# Changes to a minibinder against a LacI/GalR-like sensor domain

Target, a LacI/GalR-like sensor domain-containing transcriptional regulator from Paracoccaceae: MSQSYATDYTFDAGRAEMQRLLAAHPAEAYFCGDDLLAVGALSAIQDTGLTVPGDIGLIGLNDMEMSRWQNIGLTTIRQPVAAMIEAAIDLVVATIETPDRPPETRLFPCQVIERETLRRL

Starting 71-residue minibinder: SLFIAMILVFGPEGQLAMIKKYRENLREQLKEIFKEFGYSDDDLDDVVIIDPPFDEDEILAWLREYKRKNQ

Computed backbone of the complex, before any changes:
């Protein structure tokens, strides 16, 4: 997998970066590190006449509300927000109760929300 | 946002380290997600990641300012 960066967290930034990448060479699939970037990227792909998921696969991040819209149907990744909030509260309480406790990091598994933009090969 | 909620638990340096660990873990999970969709190792060479900007110094400066304002 190769790495690219959009200029910002916006639809326009995702669209512009995808336009730049498509001008060089279309890839098999793209992951966008934010659903707004992904929707911007989707717009740029569709403007070329290429199809998603037929020609290009696309997956976003965070399961934002627009990813559900029928005309978008974005395959994305959902984070376990409730579990993360509960862990954060527990860590705050534990730190208040034991101020000298060592720092703690918790990692949460992500859930794929399969919709229309990433085909199975 | 969920990103901000996680940041509030630790000091700025610990929060940056957590963000970096989260990004590393997400990258490994992406490989597994694509493999579950039938992507071979060769197919993964033709997958592009498009991320938002990630500047450690800017993120750390923002975290320090946020902590200062909320004390």
């Amino acid at each position: 997998m190769s790495q690219s960066y959009a200029t910002d967290y916006t639809f326009d930034a995702g669209r512009a970066e995808m336009q730049r990448l498509l001008a060089a060479h279309p890839a098999e699939a793209y992951f966008c590190g934010d659903d707004l970037l992904a929707v911007g990227a989707l717009s740029a792909i569709q403007d070329t006449g290429l199809t998603v998921p037929g020609d290009i696969g696309l997956i976003g991040l965070n399961d934002m509300e627009m990813s559900r819209w029928q005309n978008i149907g974005l395959t994305t990744i959902r984070q376990p927000v409730a579990a993360m909030i509960e862990a954060a509260i527990d860590l705050v309480v534990a730190t208040i109760e034991t101020p000298d406790r060592p720092p703690e990091t918790r990692l949460f598994p992500c859930q794929v929300i399969e919709r229309e933009t990433l085909r199975r090969l | 946002s969920l990103f901000i909620a996680m940041i509030l638990v630790f000091g700025p340096e610990g929060q940056l380290a957590m963000i970096k660990k989260y990004r590393e873990n997400l990258r490994e999970q992406l490989k597994e997600i694509f493999k579950e969709f039938g992507y071979s190792d060769d197919d993964l060479d033709d997958v592009v990641i498009i991320d938002p900007p990630f500047d450690e110094d800017e993120i750390l400066a923002w975290l320090r300012e946020y902590k200062r304002k909320n004390q």

Residues are the binder's unless marked as the target's. At the start, the binder's second strand (V47 to I50) paired with target S2 to S4 on one side and target A29 to G33 on the other. Its first helix covered a largely nonpolar surface including target F31, I59, V112 and L118, and its first strand reached target M84 and L91. All structures and binding effects described here were computed, not measured.

## Round 1: L26I+L30S

Relative to the starting design, L26I+L30S made the predicted interaction neither stronger nor weaker. Both first-helix positions still touched target F31. The smaller serine lost target M1, but L44 picked up that contact, perhaps compensating.

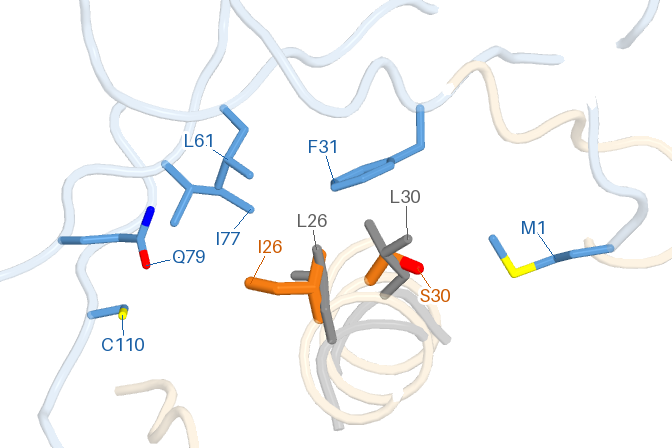
L26I and L30S near target M1 and F31, with old side chains gray, new ones orange and target residues blue. Each close-up shows one of several predicted models, with close polar atoms joined by dashes; the description keeps to bonds found in a majority of the models.

## Round 2: L30M+Y39I

L30M+Y39I likely left complex formation unaffected. The flexible M30 kept target F31 and exchanged target M1 for I59. In the loop after the helix, I39 retained target E28 but lost the tyrosine's contacts with target A29, L118 and L121. A new salt bridge between E36 and target R120 may have offset this.

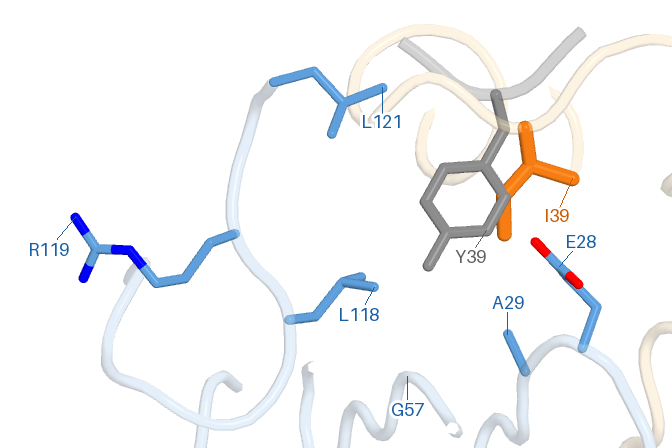
Y39I near target E28, A29, L118 and L121.

## Round 3: F37L+V47H

F37L+V47H was expected to weaken the complex greatly, and no reliable binding arrangement emerged. F37 had lain against target V112, E114, L118 and R120, and V47 against target M1 and A29. Either removing the aromatic ring or placing polar histidine in a nonpolar strand position could have been responsible.

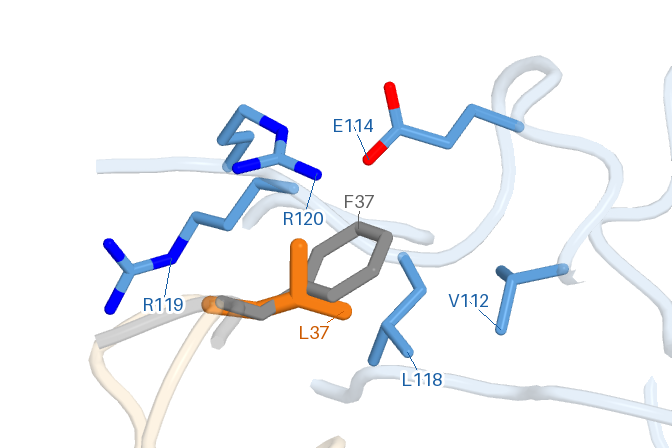
F37L near target V112, E114, L118 and R120.

## Round 4: E36D+I50R

Here E36D+I50R sharply lowered predicted binding. D36 formed a salt bridge with target R120, as did R50 with target E17. However, R50 lost isoleucine's packing against target L21, Y30 and C32 and its backbone bonds to target F31 and G33, and the binder shifted. The salt bridges apparently could not replace nonpolar packing and strand pairing.

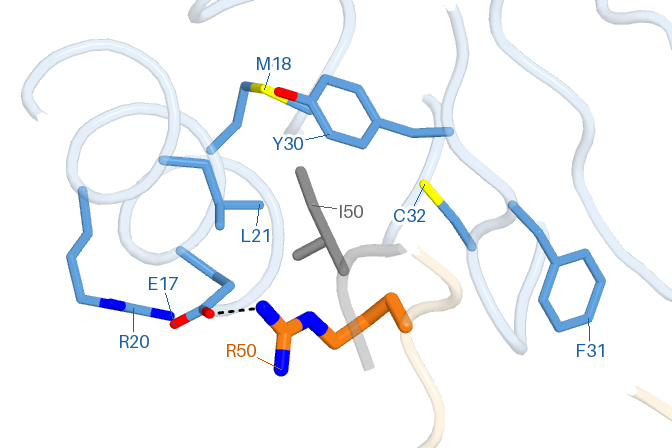
I50R near target E17, L21, Y30 and C32.

## Round 5: L2Y+R23Y

Relative to the current lead, still the starting design, L2Y+R23Y left the predicted interaction about as strong. Neither original residue had engaged the target much. Y2 reached target V112 and hydrogen-bonded to target R120, and Y23 met target Q3, but these additions brought no evident benefit.

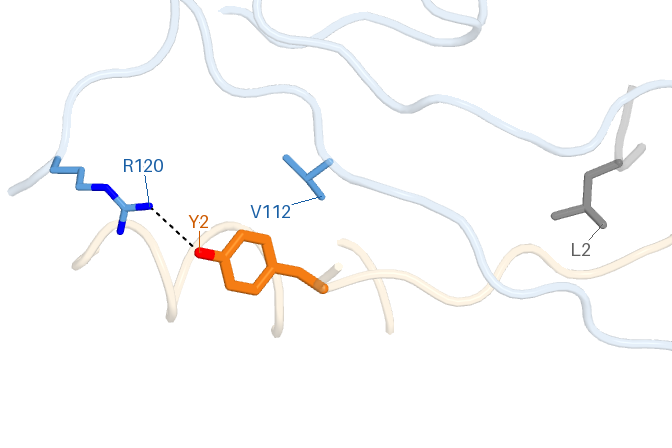
L2Y near target V112 and R120, with the old binder overlaid on the new pose.

## Round 6: N25Q+D46N

N25Q+D46N likely had little effect on complex formation. Position 25 made no lasting target contact in either form. N46 removed a negative charge beside target E28 and kept the backbone pairing, but lost aspartate's additional hydrogen bond to that residue's backbone. Elsewhere, Y22 lost its hydrogen bond to target Q79.

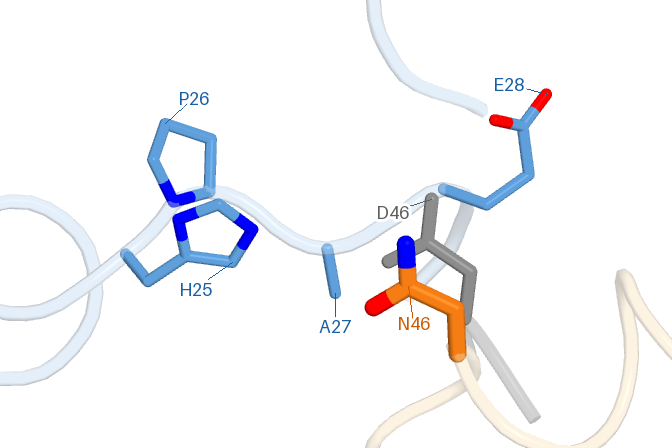
D46N near target A27 and E28.

## Round 7: G38W+V47I

G38W+V47I was expected to leave the complex about as stable. I47, branched and nonpolar like valine, preserved the contacts with target M1, S2 and A29. W38, in the loop, leaned on target L121 and made a backbone bond to target R119, while E36 and F37 lost backbone bonds nearby, suggesting an even trade.

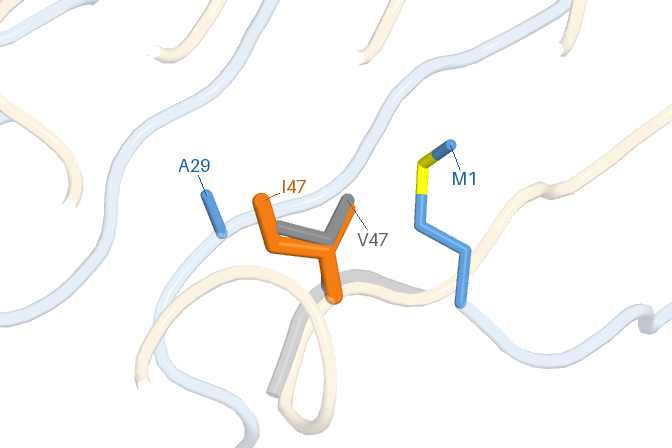
V47I near target M1 and A29.

## Round 8: R27H+P52A

Here R27H+P52A kept predicted binding steady. Histidine preserved the helix's hydrogen bond to target Q3. In the loop after the second strand, A52 gave up proline's contacts with target G33 and L37, but touched target D8 and made a backbone bond to target Y9.

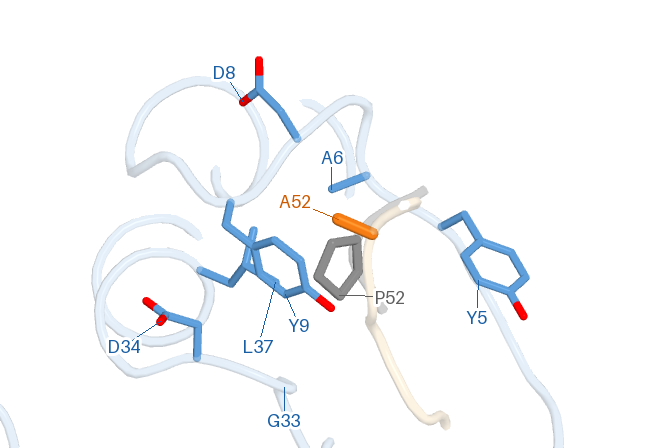
P52A near target D8, Y9, G33 and L37.

## Round 9: L8F+P52L

Relative to the current lead, L8F+P52L made the predicted interaction stronger, and this variant became the lead. L8 had lacked a stable contact, whereas the larger F8 reached from the first strand to target A88, plausibly improving nonpolar coverage of that helix. L52 kept target Y9 and exchanged target G33 and L37 for A6 and D8. The two contributions could not be separated.

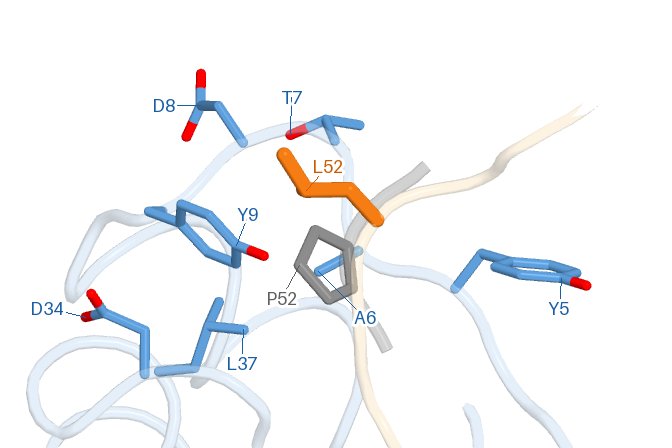
P52L near target A6, D8, Y9 and L37.

## Round 10: M18L+L30I

M18L+L30I likely disfavored complex formation. Shortening the first-helix methionine removed its contact with target A88. I30 retained target M1 and F31, but neighboring L26 lost target F31. Either loss of nonpolar packing may have mattered.

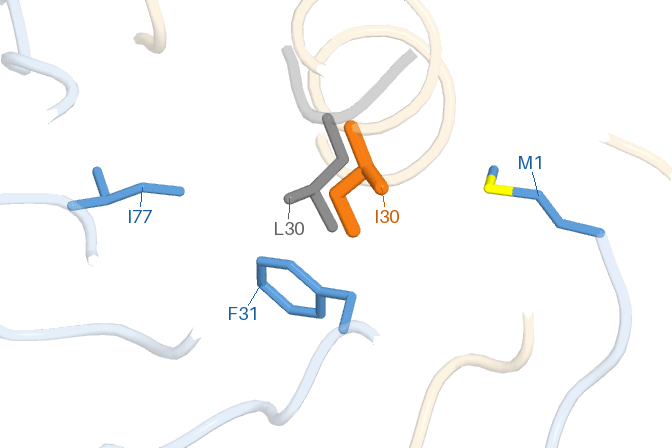
L30I near target M1, F31 and I77.

## Round 11: Y22D+D46N

Y22D+D46N was expected to weaken the complex. D22 lost the tyrosine's hydrogen bond to target Q79, and N46 kept only its backbone pairing with target E28. D46N had been tolerated in round 6, which cast suspicion on Y22D. The Q79 bond had also disappeared then, so losing the ring or adding a charge may have mattered more.

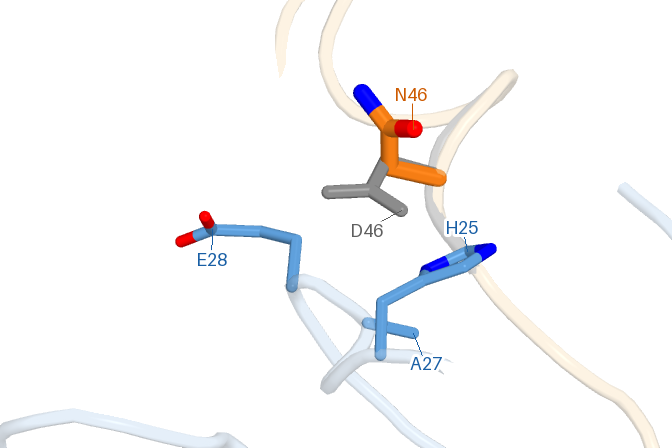
D46N near target H25, A27 and E28.

## Round 12: Y22P+L30A

Here Y22P+L30A lowered predicted binding severely, and the complex could not be modelled with confidence. Y22 had bonded to target Q79, and L30 had touched target M1 and F31. Because a small serine had been tolerated at position 30, helix disruption by proline was the likelier cause.

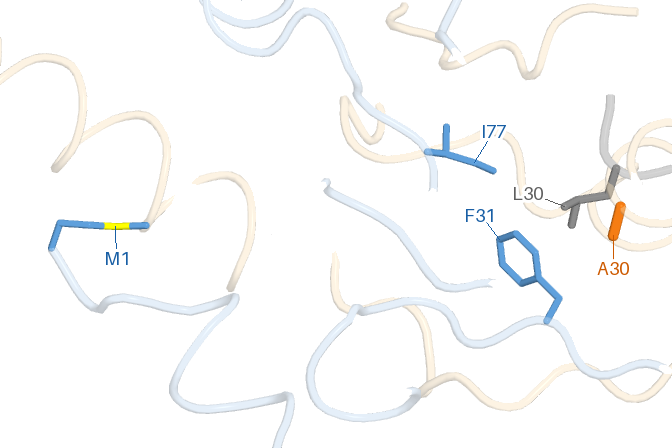
L30A near target M1, F31 and I77.

## Round 13: D46I+V48I

Relative to the current lead, D46I+V48I made the predicted interaction much weaker. The second strand slipped by one residue. I46 left target E28 for V47's former place beside target M1 and A29, while I48 left target Y30 for I49's place beside target Q3 and F31. A nonpolar residue at position 46 may have encouraged this alternative pairing.

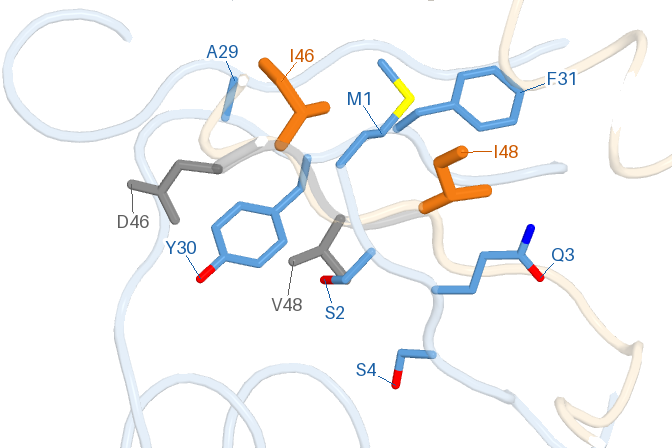
D46I and V48I near target M1 to S4 and A29 to F31.

## Round 14: F3P+I7A

F3P+I7A likely favored complex formation, and this variant became the lead, retaining F8 and L52. F3 had only grazed target F108 to C110, and P3 made no persistent contact. Position 7 moved from brushing target E104 and T105 to brushing target R106 and L107, and I4 gained target Q111. Direct contacts explained little, although less bulk may have let the first strand settle against the target.

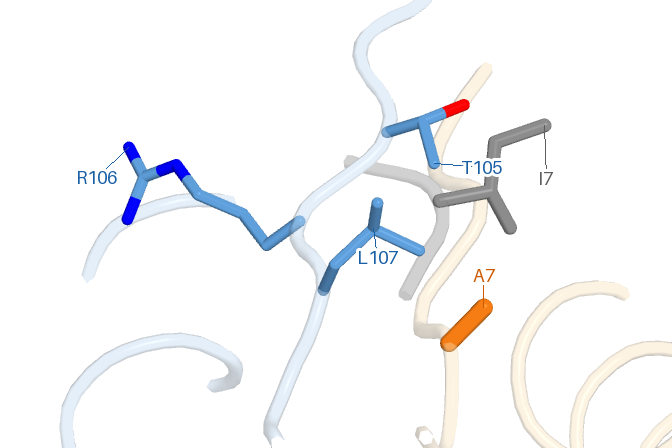
I7A near target T105, R106 and L107, with the old binder overlaid on the new pose.

## Round 15: L44Y+V48M

L44Y+V48M was expected to weaken the complex substantially. Y44 touched target M1 and A29 but lost the backbone bond to target M1. M48 abandoned its pairing with target A29 and F31 and lay near target S4, A6, Y9 and L37 as the binder shifted. Either larger side chain may have disturbed the strand's alignment.

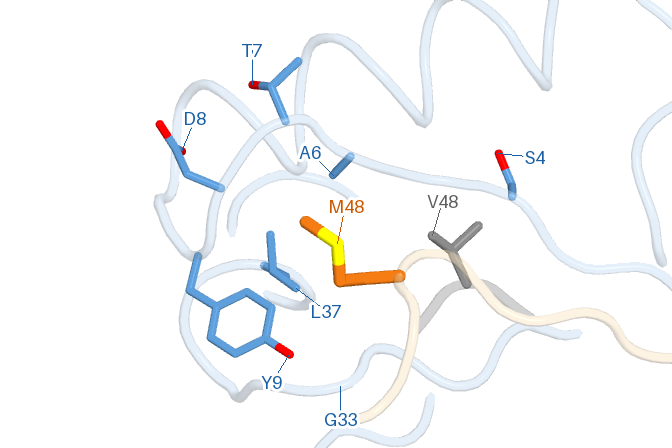
V48M near target S4, A6, Y9 and L37, with the old binder overlaid on the new pose.

## Round 16: I4V+M6L

Here I4V+M6L lowered predicted binding. Both positions kept their backbone bonds, to target C110 and F108 respectively, and both still touched target C110. The shorter V4 lost target Q111, and L63 lost target I89, suggesting that intact pairing was insufficient without close side-chain packing.

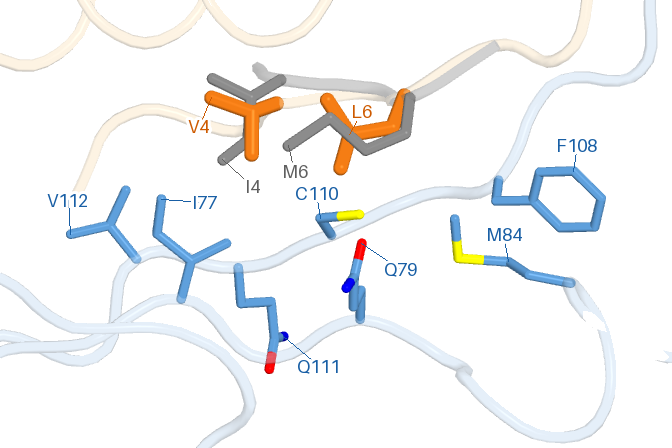
I4V and M6L near target F108, C110 and Q111.

## Round 17: I4V+V48T

Relative to the current lead, I4V+V48T made the predicted interaction weaker. V4 kept its backbone bond but lost side-chain contact with target C110 and Q111. T48 preserved valine's strand pairing and contact with target Y30, although its hydroxyl may have suited this nonpolar setting less well.

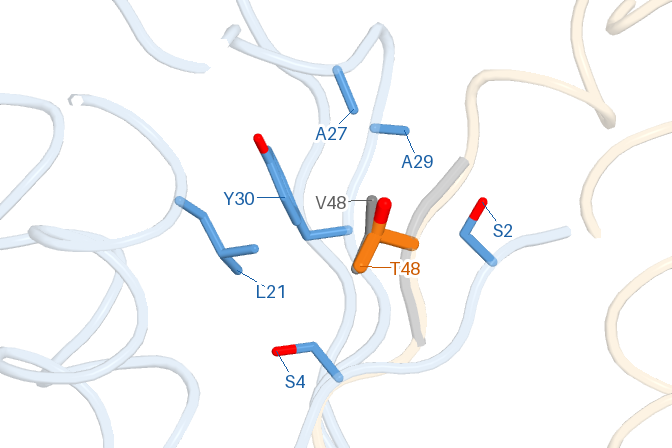
V48T near target L21, A29 and Y30.

## Round 18: P3Y+V48T

P3Y+V48T likely disfavored complex formation. T48 again preserved valine's contacts. Y3, like proline, found no stable partner, but I4 and M6 lost their backbone bonds to target C110 and F108. This fitted the idea that an aromatic residue at position 3 hindered pairing, though V48T could also have contributed.

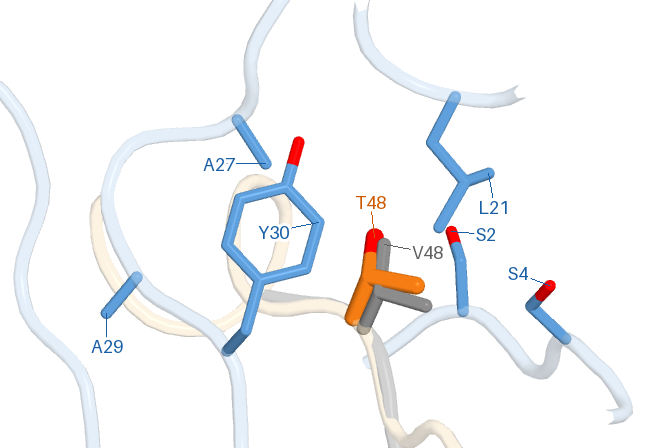
V48T near target S2, S4, A29 and Y30.

## Round 19: V9I+D51E

V9I+D51E was expected to weaken the complex. I9 retained the first strand's contact with target T105. In the loop, E51 paired through its backbone with target S4 and A6, but lost aspartate's side-chain bond to the target A6 backbone and its contacts with target Y5, Y9 and L37. The longer side chain probably fitted less well.

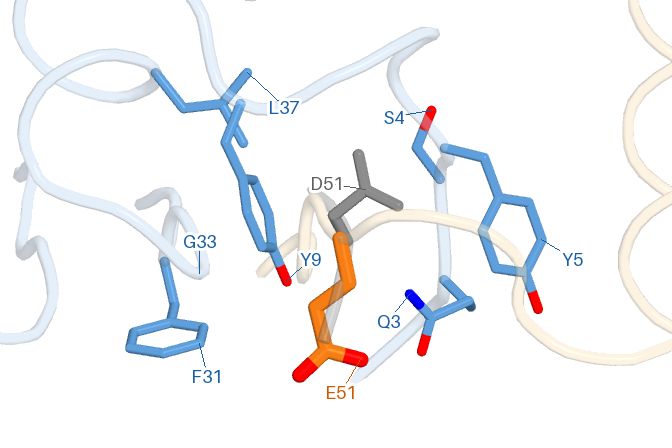
D51E near target S4, Y5, Y9 and L37.

## The resulting design

The best design overall came from round 14, carried F3P+I7A+L8F+P52L, and was predicted to bind better than the start, with a confidently modelled interface.

Its sequence: SLPIAMAFVFGPEGQLAMIKKYRENLREQLKEIFKEFGYSDDDLDDVVIIDLPFDEDEILAWLREYKRKNQ

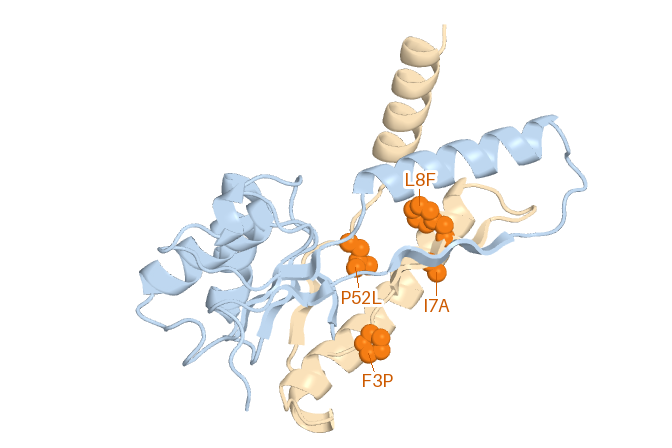
The whole final complex, with the target pale blue, the binder pale orange and side chains differing from the start as orange spheres.

## What the target wants from a binder

The predictions favored backbone pairing in two regions, supported by nonpolar packing. One was the second strand, with valine or isoleucine at 47, valine at 48 and isoleucine at 49 and 50, flanked by a small polar residue at 46 and aspartate at 51. The other ran from I4 to F10 along target E104 to C110, with F8 and F10 covering the target helix from M84 to T95. Proline at 3, alanine at 7 and leucine at 52 belonged to the favored pairs of changes.

In the first helix, the predictions favored keeping M18 against target A88, Y22 near target Q79 and M84, and aromatic F34 and F37 around target L118. Positions 30 and 39 were more tolerant.

Although changes were tested only in pairs, the predictions argued against charged, polar or bulkier replacements in the second strand, a nonpolar residue at 46, proline or aspartate at 22, shortening I4 and lengthening D51. New salt bridges and peripheral aromatic contacts brought no evident predicted gain.